Remodelling a helical minibinder against RsfS

The target is the bacterial ribosomal silencing factor RsfS, and the starting design is a 67-residue binder with three helices.

Target: MDTEQLLKTITSVIEDLKGLEVLSINVENKNAFADYMVLCHGTSSAHVKGISDKIGLTLKKEHLLPLGVEGYNEGQWVLMDYDAVIVHIFTESIRDAYQLEDLYKTTVNRDEPCEKSE

Starting design: QLKKLSRRRRRAVMARAVKQAGGGINPELYSLEDLDFSEEEMEFLRENMPKVAEKIEEAIAELKARQ

Predicted complex (target, then binder):
Amino acid sequence: MDTEQLLKTITSVIEDLKGLEVLSINVENKNAFADYMVLCHGTSSAHVKGISDKIGLTLKKEHLLPLGVEGYNEGQWVLMDYDAVIVHIFTESIRDAYQLEDLYKTTVNRDEPCEKSE
Amino acid sequence: QLKKLSRRRRRAVMARAVKQAGGGINPELYSLEDLDFSEEEMEFLRENMPKVAEKIEEAIAELKARQ
Repeated sequence: MDTEQLLKTITSVIEDLKGLEVLSINVENKNAFADYMVLCHGTSSAHVKGISDKIGLTLKKEHLLPLGVEGYNEGQWVLMDYDAVIVHIFTESIRDAYQLEDLYKTTVNRDEPCEKSE
Repeated sequence: QLKKLSRRRRRAVMARAVKQAGGGINPELYSLEDLDFSEEEMEFLRENMPKVAEKIEEAIAELKARQ
């Protein structure tokens, strides 16, 4: 399964389970730890676990197992390592607290006028 | 020139950090050995997961203060 098919499969599962604010980020040229990150959040730890379960089951049917899964027991921040693609499934509060995707946006270089309030 | 961590090791460092952050970094569940990231690993976390790195450093300081 190539990376683009892997992305489509993962994001399709997340959407089917009503994962929220699904975001795919190409990180290939940034810190070179993978090719993509996929982020989403669920409404509860049970929802987060349910999303991760379905991703794992769906890809297992394609004979693809993750290299690692972290955080499943608490269901607050689940990481699924599929080598080229890293999946992050959070509760909303954890996503807001750690703001992982902010480093991969380009708003810091924009400059401008910003709305920095101080 | 500093030798960078491999892609797989970077993902493993990220996975360890996620485990700590998602578990609330509870001193009763983790020891200083569990939070023992090398200098290169902490630098990677500061660059890529800065709020997580901050919380890990706070937890390390708290655990040391409890000795």

The structures are computed, and every effect comes from a model's rating of the interface, not from measurement.

The binder's first helix lies across the target's F33 loop and neighbouring strands. Its R7 forms a salt bridge with target D35, and R11 with D81 and D83, while M14 and V18 cover a hydrophobic patch around target L79. Binder F44, in the second helix, also meets F33. Farther along, binder M49, P50 and V52 rest against target W77, Y98, L100 and L103.

The R10M, K51R variant's affinity is estimated to be higher than the starting design's. In the first helix, M10 gives up arginine's hydrogen bond to the target's N31 backbone but stays against F33, a natural partner for methionine. In the third, R51 keeps contact with target Y98 and lies against Q99, where lysine made a hydrogen bond. Either could be responsible, and both carry forward into the running best.

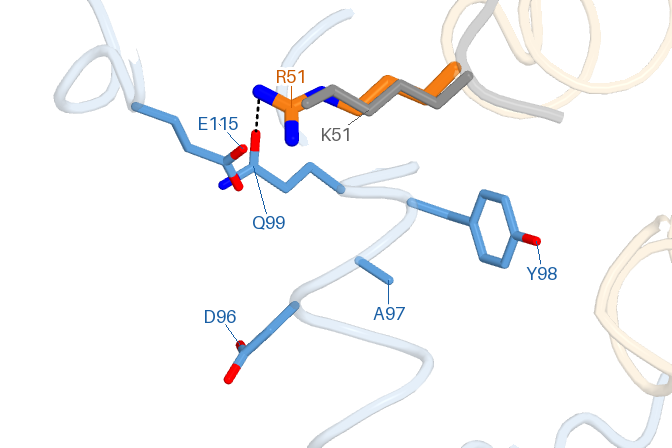
K51R near target Y98 and Q99, with the old side chain gray, the new one orange and target residues blue. Each close-up shows one of several predicted models, with close polar atoms joined by dashes; the text follows the consensus of the predictions, so the two can differ.

Under R7H, I25G and K55A, the predicted interface becomes far weaker. R7 had gripped target residues 32 to 34 and paired with D35, whereas I25 and K55 only grazed target Y98. The model cannot place this variant reliably, so its new contacts are unknown.

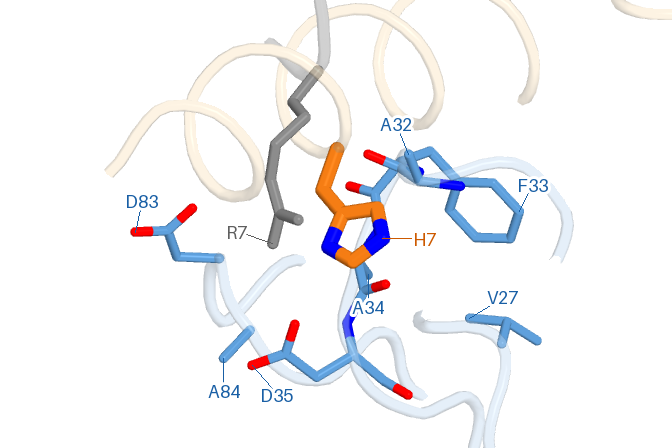
R7H, overlaid on the earlier pose, near target A32, F33 and D35.

In the R7H, L35F, F44Y variant, predicted recognition of the target is much poorer. Binder L35 had no lasting contact, but R7 and F44 both touched target F33. Disturbing that site twice may be costly, though no dependable pose emerges to check.

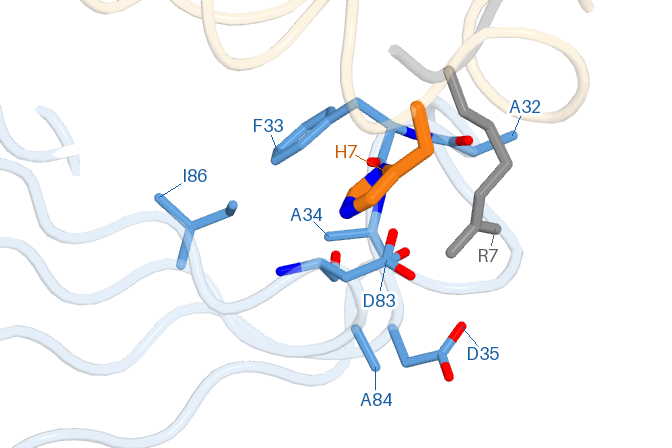
R7H near target F33, A34 and D35, superposed on the earlier pose.

Applied to the running best, R7H with A15N is predicted to be highly detrimental to binding. A15 sat against target L79, a hydrophobic spot that may not suit a larger, polar asparagine. The docking is again uncertain, and the two effects cannot be separated.

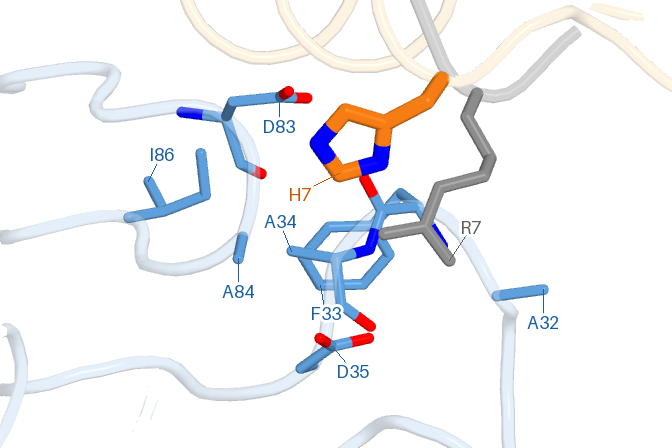
R7H in the earlier pose, with target A32, F33 and D35.

When R7V and E47V are introduced, the complex is expected to be far weaker. Valine cannot reproduce arginine's salt bridge to target D35 or its hydrogen bond to the A32 backbone. E47 only brushed target N31 and L103, so suspicion falls on position 7, without a trustworthy pose to confirm it.

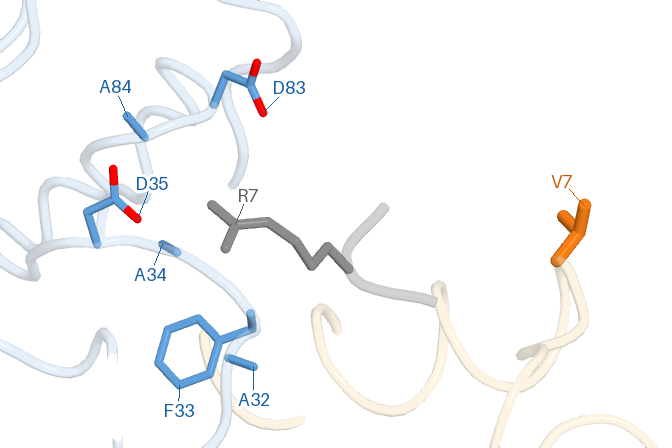
R7V, laid onto the earlier pose, beside target A32, F33 and D35.

Introduce K19R and A61E, and predicted binding hardly shifts. R19, in the first helix, turns a simple contact with target E70 into a salt bridge, while position 61 stays off the interface and R7 slips off target A32. The new ion pair brings no net gain, and neither replacement is kept.

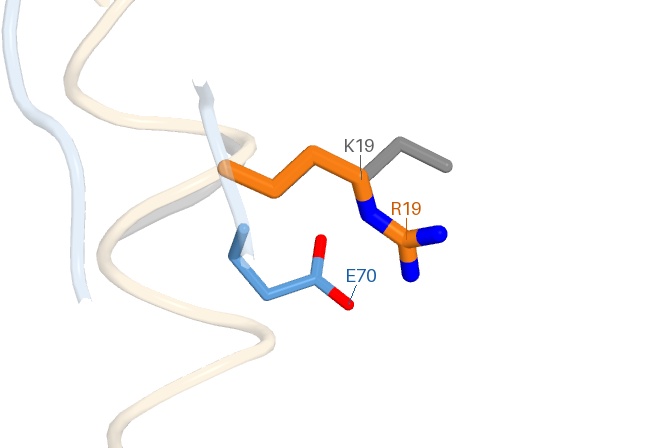
K19R beside target E70.

The A21S, V52I variant's affinity is estimated to be lower than that of the running best. Both positions touch target W77 and Y98 before and after, so the contacts alone do not explain it. A hydroxyl or an extra methyl may fit these rings less well.

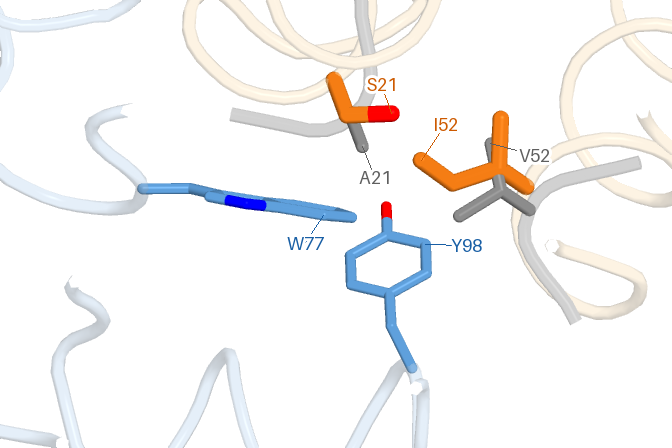
A21S and V52I with target W77 and Y98.

Under R51N and V52I, the modelled interface becomes weaker. The shorter N51 hydrogen-bonds to the target's Y98 backbone but loses Q99, while I52 still meets W77 and Y98. Both variants containing V52I decline, which casts doubt on it without isolating it.

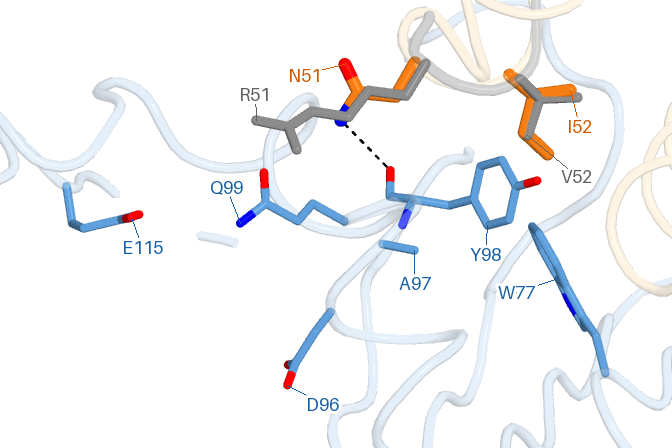
R51N and V52I near target W77, Y98 and Q99.

In the G23N, Y30L variant, recognition is predicted to be better. N23, in the first helix, gains only a glancing contact with target E74, and loop position 30 has no consistent contact either way. The interface offers little explanation, and the effect may lie in the binder's own fold. Both replacements join the running best.

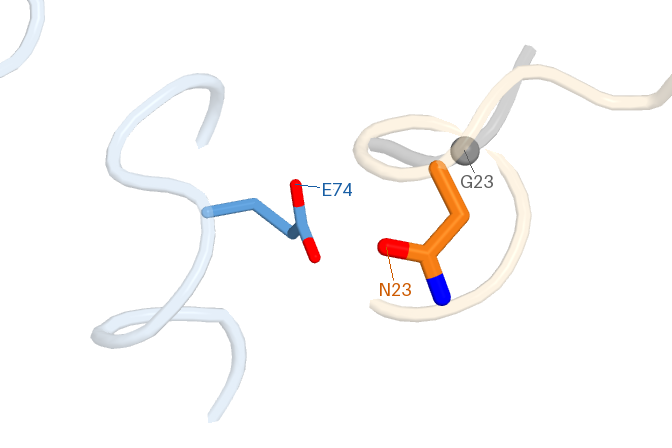
G23N near target E74.

Applied together, R9E, K19R and F44Y are predicted to be detrimental to binding. Position 9 stays clear of the target, and R19 again pairs with target E70. Y44, however, only skims target N31 and F33, where phenylalanine sat against F33, and binder A15 loses target L79. The added hydroxyl may unsettle the hydrophobic packing.

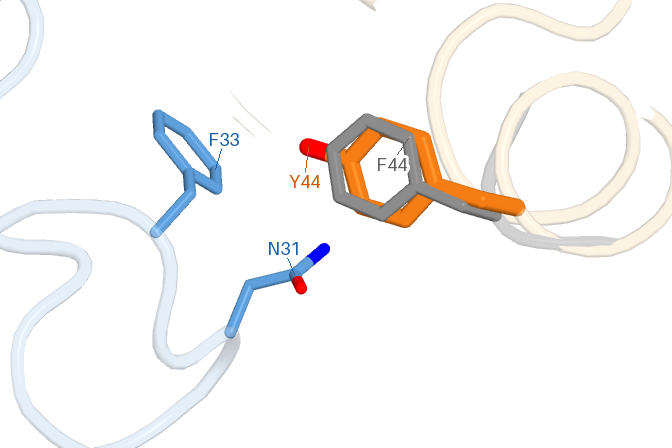
F44Y beside target N31 and F33.

When R7N, R11K and G22L are introduced, the predicted complex is much weaker. R11 had bridged target D81 and D83 and bonded to the F33 backbone; lysine keeps the charge but offers fewer hydrogen bonds. N7 removes a neighbouring charge, and L22 adds bulk where glycine skirted target Q76 and W77. No credible pose remains to apportion the loss.

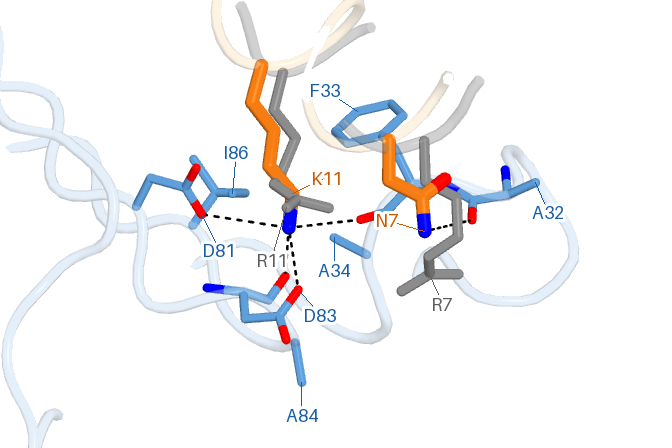
R11K and R7N near target F33, D81 and D83.

Introduce R7Y, R8Q and M49Y, and you get a decline in predicted binding. Y7 keeps only target F33 from arginine's contacts, and position 8 remains off the interface. Y49 retains target W77 and L100 and reaches H88, which binder M14 leaves for I86 as R11 also shifts. The bulkier ring may be displacing its neighbours.

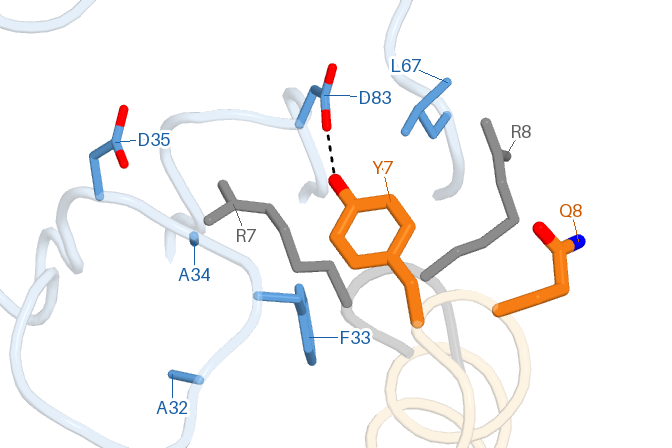
R7Y and R8Q with target A32, F33 and D35.

The R7A, N23Y variant's affinity is estimated to be far below that of the running best. Alanine removes most of the side chain that held the target's F33 loop and D35, and tyrosine adds a large ring near target E74. The binder's placement is too uncertain to say which matters more.

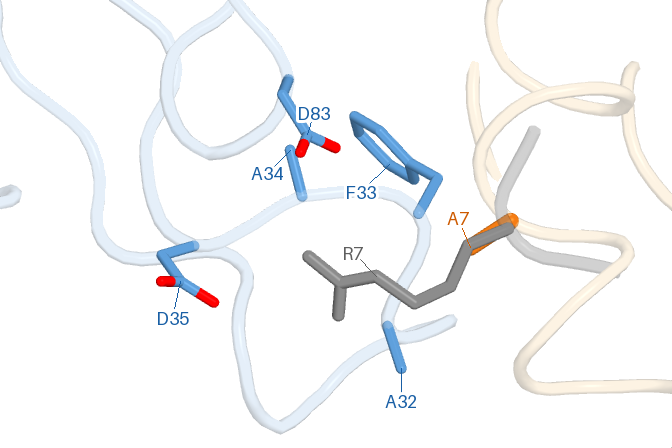
R7A, superposed on the earlier pose, near target F33 and D35.

Under R11E, E47D and N48Y, the interface is expected to weaken. E11 forfeits both salt bridges and puts a negative charge beside target D81, a likely source of repulsion. Binder R7 swings over to D81, leaving target A32 and A34. In the second helix, D47 remains peripheral, and Y48 loses asparagine's hydrogen bonds to target N31 and Y104.

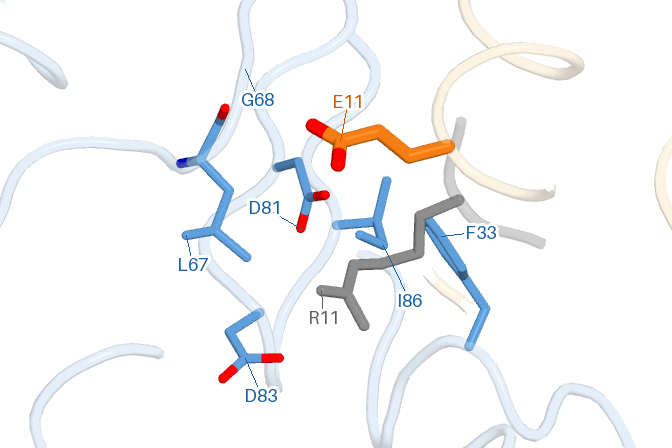
R11E near target F33, D81 and D83.

In the R7H, K55A variant, predicted recognition is poorer. H7 keeps target F33 and the bond to the A32 backbone, but loses A34 and the D35 salt bridge. A55 largely withdraws from target Y98, and binder A15 loses L79. The drop is milder than when I25G accompanied this pair, though the running best has also changed since then.

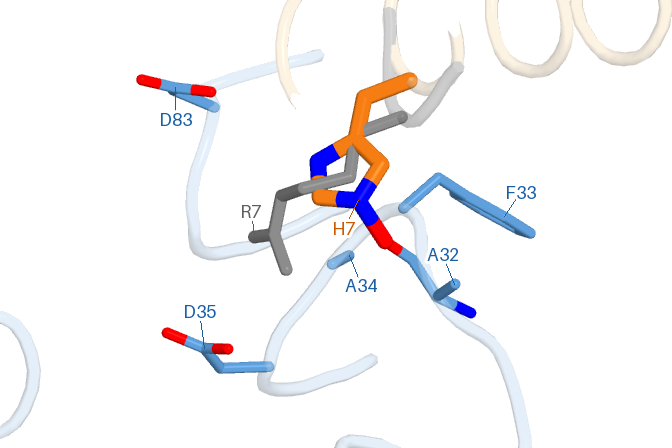
R7H with target A32, F33 and D35.

Applied to the running best, Q1P, R7H and K19R are predicted to be beneficial for binding. P1 makes no stable contact, H7 touches only target F33, and R19 just grazes E70. Binder R11 gains a bond to the target's D83 backbone while losing some packing, and M14 leaves H88. These contacts do not explain the gain, but they show that the R7 salt bridge is dispensable in this combination. All three replacements are kept.

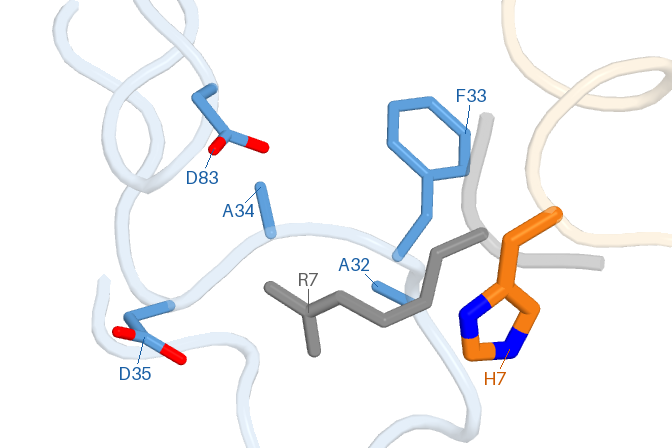
R7H beside target A32, F33 and D35.

That variant is the best overall, carrying Q1P, R7H, R10M, K19R, G23N, Y30L and K51R. Its interface is confidently modelled, and its predicted binding is far better than at the start.

Final design: PLKKLSHRRMRAVMARAVRQAGNGINPELLSLEDLDFSEEEMEFLRENMPRVAEKIEEAIAELKARQ

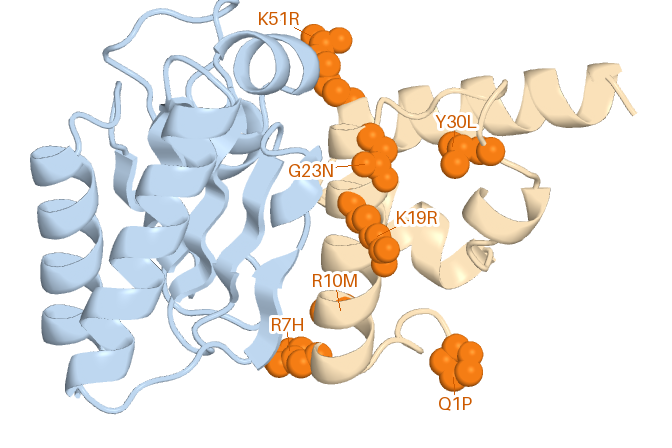
The final complex, with the target pale blue, the binder pale orange and side chains that differ from the start as orange spheres.

Against RsfS, the predictions favor arginine at binder position 11, facing target D81 and D83, and hydrophobic M10, M14 and F44 around target F33. They favor compact nonpolar residues at binder 15, 18, 21 and 52 along the target surface from L79 to W77 and Y98, with M49 on L100, P50 on L103 and a long, basic side chain at 51 reaching Q99. Position 7 is sensitive to context: histidine appears in the best design, but every other variant replacing that arginine fares worse. The changes to avoid, each seen only alongside others, are an acid at 11, polar replacements at 15 and 21, and extra bulk at 44, 49 and 52.